The site on this bacterial polymerase beta nucleotidyltransferase domain-containing protein poses a mixed chemical problem. Nonpolar side chains lie among acidic ones, across a surface made of helices, a strand and loops. A binder has to cover that surface while compensating any polar groups that it cuts off from water.

The target's sequence is: MFGLSEKNIESIREVFSHYNEVDSVIIYGSRAKGNYQNGSDIDLTLLGDNIKLNSCVYNIMEDLDNLDLPYSFDISIFNHIENRDLIEHIKRVGKLFYERSE

The starting design, a helical minibinder of 92 residues, is: MIEEAFEILEELEELVKKIEGRDVSNFRDKEAFKSYKLIRRKLSQLKLLINMILGSNPEIYEFLSSKYDEIKPYFEDKFSGFEEEFARYYEQ

Predicted starting complex, target first:
Amino acid sequence: MFGLSEKNIESIREVFSHYNEVDSVIIYGSRAKGNYQNGSDIDLTLLGDNIKLNSCVYNIMEDLDNLDLPYSFDISIFNHIENRDLIEHIKRVGKLFYERSE
Amino acid sequence: MIEEAFEILEELEELVKKIEGRDVSNFRDKEAFKSYKLIRRKLSQLKLLINMILGSNPEIYEFLSSKYDEIKPYFEDKFSGFEEEFARYYEQ
Repeated sequence: MFGLSEKNIESIREVFSHYNEVDSVIIYGSRAKGNYQNGSDIDLTLLGDNIKLNSCVYNIMEDLDNLDLPYSFDISIFNHIENRDLIEHIKRVGKLFYERSE
Repeated sequence: MIEEAFEILEELEELVKKIEGRDVSNFRDKEAFKSYKLIRRKLSQLKLLINMILGSNPEIYEFLSSKYDEIKPYFEDKFSGFEEEFARYYEQ
């Protein structure tokens, strides 16, 4: 799924599960479209009302780094994106990657 | 936010200078692995901030994007051997 093993998907979702500010995560880009190549980034955008850079996003980046996976992550906060072309791309091709339980 | 993006860019440029001329192809080299993860994370942080910059200063947006587009391919090329070996190890 998305060119990732089930084990990798579960490990990445587990990182997000530690941050209650994150309501859901959308995957976009080539892995969402299915035209990815070897070395393609994992493009993710976070949905939530009160996601902070220092207390949430940078910690998520560090936690993903510590999984020691051979994949680069491109992380954004959807509500803070100012690039209209990026917003429209995410709306067009984005797929649910993670949703917070409860 | 613009200030933070320039700080991260400066850190990236310093990190890139430290690895120029060094052999970073061995993922089992702790310093190479540390540099790989740190540069990868700083690139992700810079990209995040670029996407948050308002269009009110398109010269700054274009400058930072241009720097990102220069550094990202250099990083990928420099660590290509590292990534190949790491991927093989990971697939075992």

Every structure and outcome here is a computational prediction, and none comes from an assay.

The binder's second helix runs along the target's Phe73 strand and the helix bearing its Tyr58 and Met61. The binder's third helix meets the target loop around Pro70. Each trial makes substitutions in the baseline, the best design so far, and is compared with it.

## Trial 1: R41L+L54A

With R41L+L54A, the binder is predicted to outperform the starting design. On helix 2, Arg41 rests against the target's Met61 and forms a salt bridge with its Asp65. Leucine keeps only the methionine contact, a natural pairing of nonpolar groups. In the following loop, Ala54 retains the contact with target Glu82 and adds its neighbour Asn83. Either substitution could be responsible, and both enter the baseline.

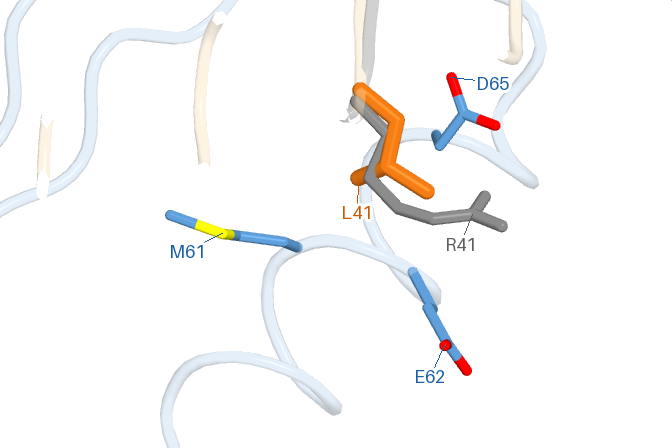
R41L beside target Met61, Glu62 and Asp65, with the old side chain gray, the new one orange and target residues blue. In every panel, a dashed line is a polar contact in that particular model; the description keeps to bonds found in a majority of the models.

## Trial 2: L48S+Y90F

Following L48S+Y90F, predicted affinity falls sharply, so the baseline stands. Leu48, on helix 2, nestles against the target's Leu53, Met61 and Ser76. Serine trades that packing for a hydrogen bond to the backbone of target Ile75, probably leaving a greasy patch poorly covered. On helix 3, Phe90 stays against the target's Leu69 and Pro70 but lacks the hydroxyl that bonds to its Asn8. Both losses may matter.

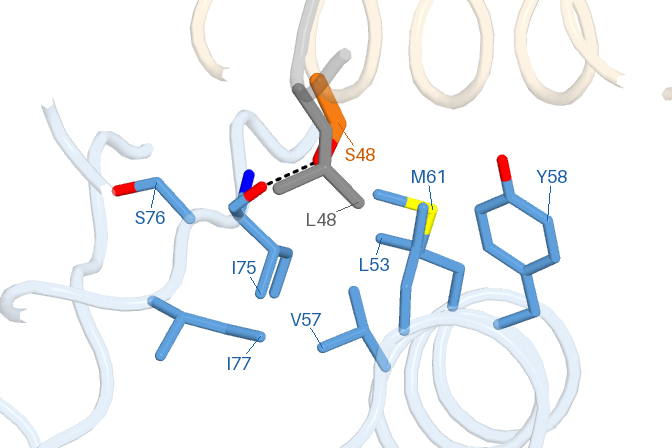
L48S among target Leu53, Met61, Ile75 and Ser76.

## Trial 3: F33K+A87L

The F33K+A87L change seems to help predicted binding, and both substitutions are kept. On helix 2, Phe33 lies against the target's Asp68, whereas lysine offers that carboxylate a salt bridge. On helix 3, Leu87 meets target Pro70 as alanine does, but with more nonpolar surface. Each is a plausible gain, though this trial cannot separate them.

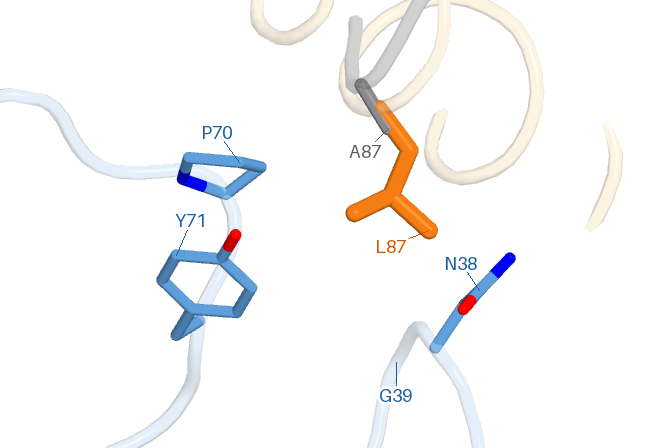
A87L near target Asn38, Gly39, Pro70 and Tyr71.

## Trial 4: L49K+L87F

Under L49K+L87F, the interface is expected to weaken, and the pair is dropped. Position 49 on helix 2 only grazes the target's Leu53 and Tyr58 with either side chain. Phe87 extends from target Pro70 to Asn38 and Tyr71. That looks like extra packing, so the contacts do not readily explain the decline.

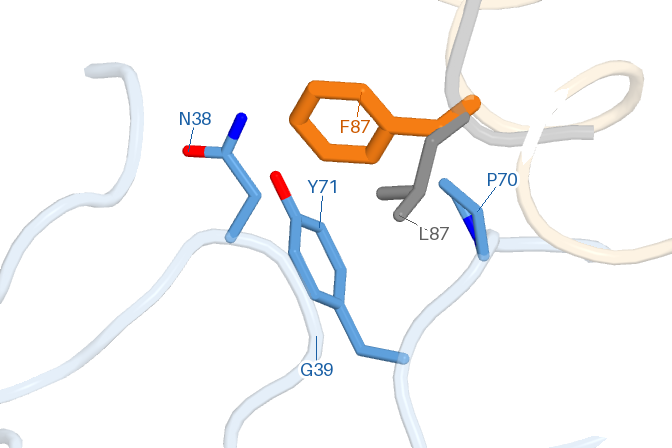
L87F with target Asn38, Gly39, Pro70 and Tyr71.

## Trial 5: Q45Y+M52T

In predicted binding, Q45Y+M52T leaves the binder roughly on par with the baseline, and neither is adopted. Both sit on helix 2. Gln45 touches the target's Tyr58, and tyrosine also reaches its Leu53 and Met61. Meanwhile, Thr52 keeps target Leu53 but gives up His80, and the binder's Glu4 loses its hold on target Tyr58. Gains and losses may cancel.

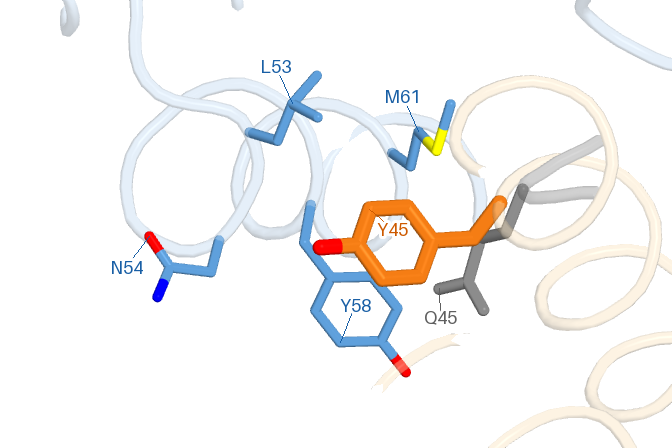
Q45Y beside target Leu53, Asn54, Tyr58 and Met61.

## Trial 6: L87M

With L87M, the binder is predicted to perform much like the baseline, so leucine stays. Flexible methionine keeps the contact with target Pro70 and spreads to Asn38 and Tyr71. Touching more of these loops evidently need not improve the design.

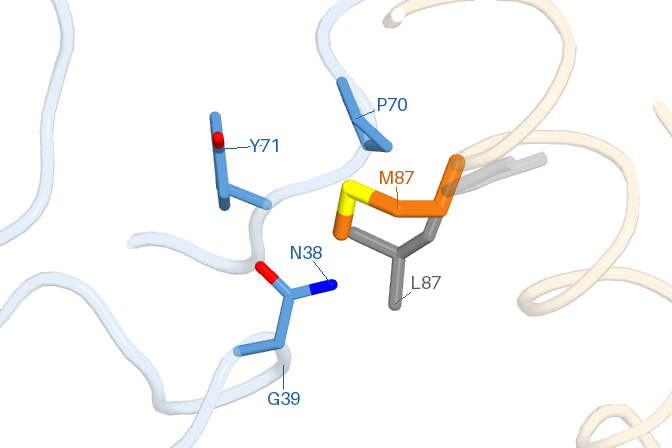
L87M near target Asn38, Gly39, Pro70 and Tyr71.

## Trial 7: F86W

Computed affinity increases following F86W, which joins the baseline. Both rings at this helix 3 position lie against the target's Asp68, Leu69 and Pro70, but the broader indole probably covers the loop more fully. Hydrogen bonds also appear elsewhere, from binder Lys37 to the backbone of target Asp65 and from binder Glu91 to target Tyr71. The substitution earns the credit alone, although part of its effect may be indirect.

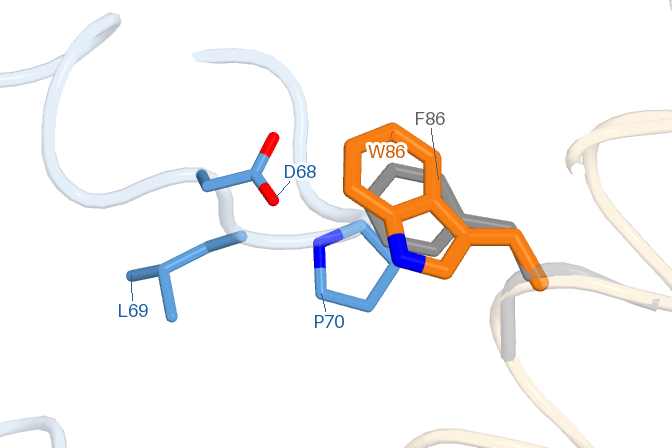
F86W against target Asp68, Leu69 and Pro70.

## Trial 8: K47E+E91A

The K47E+E91A change appears to hurt modelled binding and is discarded. Lys47 on helix 2 forms a salt bridge with the target's Asp74, and glutamate puts a like charge there instead. On helix 3, Ala91 cannot maintain the hydrogen bond to target Tyr71. Repulsion is a likely contributor, but the missing bond may count too.

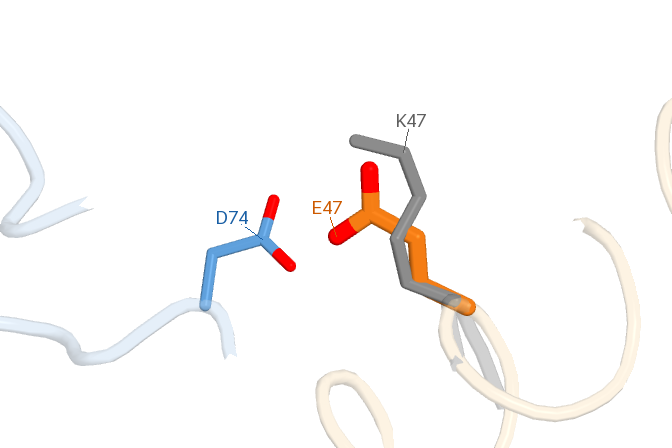
K47E beside target Asp74.

## Trial 9: S44N+L87F

Under S44N+L87F, the predicted interface becomes weaker, leaving the baseline unchanged. Ser44 on helix 2 is only in light contact with the target's Met61 and Phe73, while asparagine hydrogen-bonds to the latter's backbone. In the current baseline, Leu87 already reaches target Asn38, Pro70 and Tyr71, so phenylalanine finds no new partner. Binder Tyr90 loses its packing against target Asn8, but no clear cause emerges.

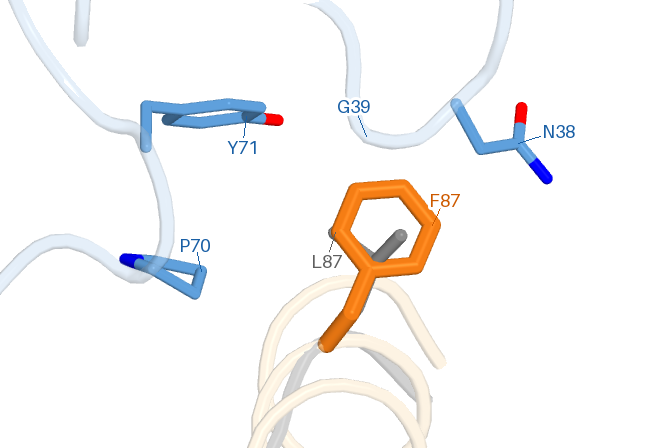
L87F among target Asn38, Gly39, Pro70 and Tyr71.

## Trial 10: W86I

For binding the target, W86I is predicted to make the binder far inferior to the baseline, and tryptophan stays. Isoleucine holds on to target Pro70 but lets go of Asp68 and Leu69. The hydrogen bonds from binder Lys37 to target Asp65 and from binder Tyr90 to target Asn8 also disappear. Tryptophan thus leads phenylalanine, and a short branched chain falls far behind tryptophan, suggesting that this loop rewards a broad, flat surface.

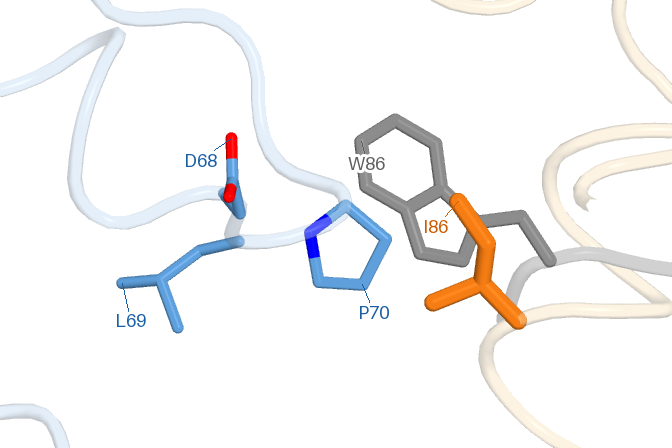
W86I against target Asp68, Leu69 and Pro70.

## Trial 11: N51M+L87F

A binder carrying N51M+L87F is computed to perform about like the baseline, which is retained. Asn51, late in helix 2, touches the target's Leu86 and shares a backbone hydrogen bond with its Glu82. Methionine leans on target Ser76 instead, and binder Gly55 and Ser56 lose their backbone bonds to target Glu82. Phe87 keeps target Asn38 and Tyr71 but leaves Pro70. Why these losses cost so little is unclear.

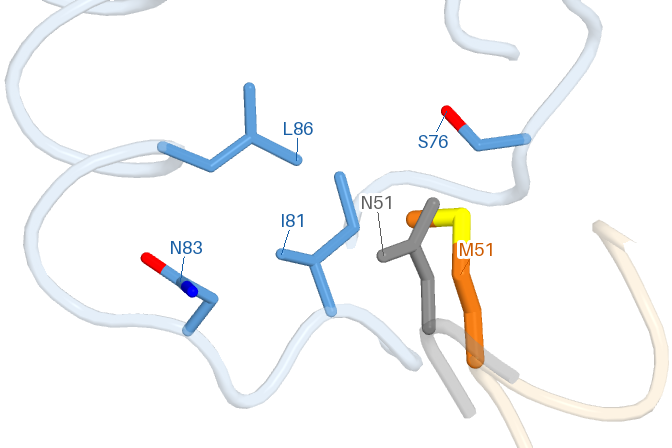
N51M near target Ser76, Ile81, Asn83 and Leu86.

## Trial 12: I8A+R40E

Following I8A+R40E, predicted affinity decreases, and neither substitution is kept. Ile8 on helix 1 merely brushes target Tyr58, and alanine makes no lasting contact. Arg40 on helix 2 has more to lose: a salt bridge with the target's Asp65, hydrogen bonds to its backbone at Leu69 and Tyr71, and packing against its Ser72. Glutamate only skims target Ser72 and Phe73. Losing the arginine is the likelier cause, though both changes are in play.

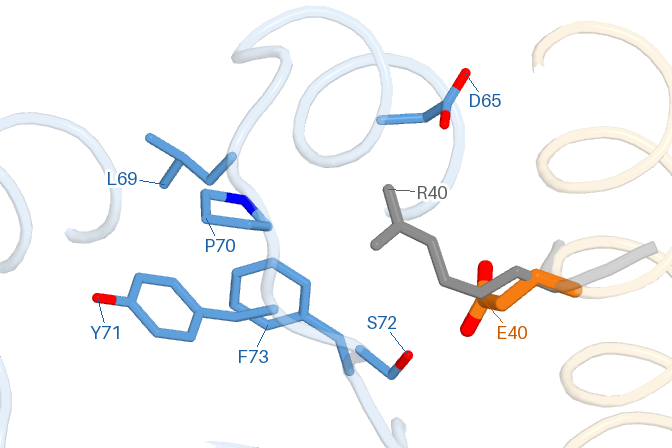
R40E with target Asp65, Leu69, Tyr71, Ser72 and Phe73.

## Trial 13: R40E

On its own, R40E also seems to hurt predicted binding, so Arg40 remains. The same network vanishes with binder Ile8 intact, showing that this substitution suffices for a decline. Arginine can donate hydrogen bonds to backbone carbonyls while pairing with an acid. Glutamate, shorter and negatively charged, can do neither.

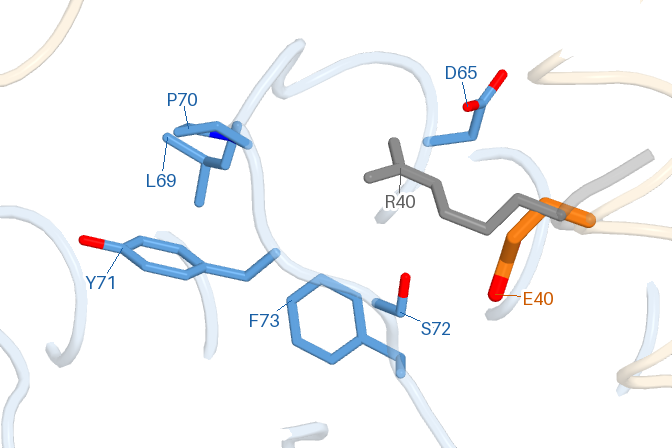
R40E beside target Asp65 and the stretch from Leu69 to Phe73.

## Trial 14: L41Y+Q45F

Under L41Y+Q45F, the interface is predicted to grow weaker, and the baseline holds. Tyr41 touches target Met61 as leucine does, while Phe45 adds that methionine to its contact with target Tyr58. Binder Leu48, however, loses touch with target Met61. The two rings may crowd the patch at the expense of a well-placed leucine.

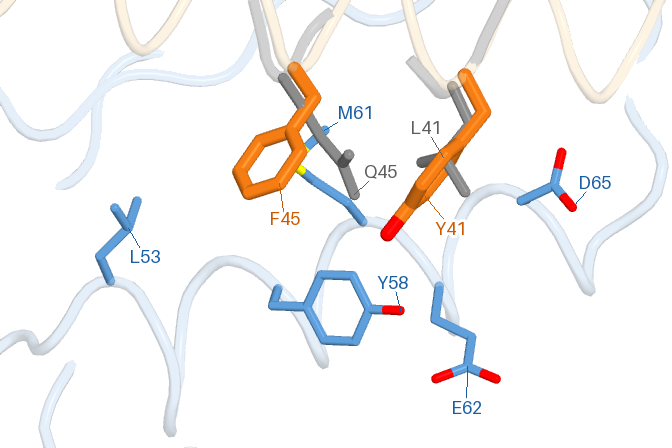
L41Y+Q45F near target Leu53, Tyr58, Met61, Glu62 and Asp65.

## Trial 15: Q45K+K47L

In terms of predicted binding, Q45K+K47L makes the binder superior to the baseline, and both are carried forward. Lys45 lies along the target's Tyr58 and, unlike the baseline's glutamine, its Met61, presumably using its long hydrocarbon stem. Leu47 replaces the salt bridge to target Asp74 with simple packing. That bridge is therefore dispensable in this combination, and the decline in trial 8 may owe more to repulsion or to the loss of binder Glu91.

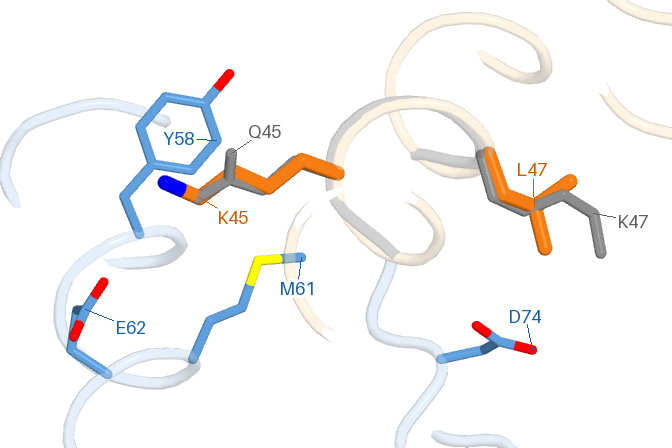
Q45K+K47L with target Tyr58, Met61, Glu62 and Asp74.

## Trial 16: L48A+A54G

With L48A+A54G, the binder is expected to underperform the baseline, and the pair is set aside. Ala48 scarcely reaches the target's Leu53 and Met61, echoing the packing lost with serine. Gly54 largely lets go of target Glu82 and Asn83, and hydrogen bonds to those residues from binder Asn51, Gly55 and Ser56 are lost. An underfilled patch and a more flexible loop could both contribute, despite a new salt bridge from binder Lys45 to target Glu62.

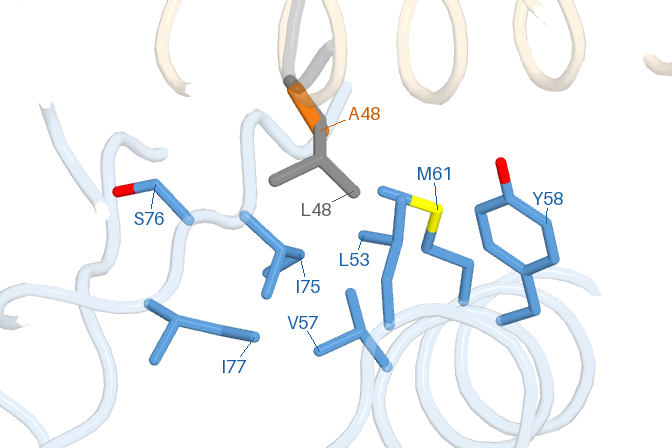
L48A among target Leu53, Met61, Ile75 and Ser76.

## What the predictions favor

The best design is the one from trial 15, carrying F33K+R41L+Q45K+K47L+L54A+F86W+A87L. It is predicted to bind far better than the start, and its interface is modelled with confidence.

Its sequence is: MIEEAFEILEELEELVKKIEGRDVSNFRDKEAKKSYKLIRLKLSKLLLLINMIAGSNPEIYEFLSSKYDEIKPYFEDKFSGFEEEWLRYYEQ

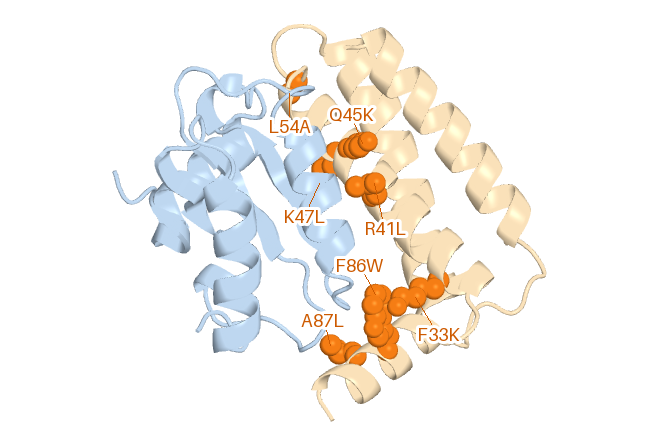
The final complex, with the target pale blue, the binder pale orange and side chains that differ from the start as orange spheres.

On binder helix 2, the predictions favor arginine at 40, bonding to the target's loop backbone, and leucine at 48, covering its Leu53 and Met61. Around them, the best design uses Leu41, Lys45 and Leu47 for packing, and Lys33 to pair with target Asp68. Apart from Arg40, these preferences rest on paired substitutions.

On helix 3, the clearest preference is for tryptophan at 86, spread over the target's Asp68 to Pro70. Beside it, leucine or methionine serves at 87, while binder Tyr90 and Glu91 supply hydrogen bonds. In the connecting loop, the favored design has alanine at 54, against target Glu82 and Asn83.

The predictions argue against glutamate at binder position 40 and isoleucine at 86. More tentatively, they disfavor an acid at 47, a small side chain at 48, and aromatic rings at 41 and 45 together.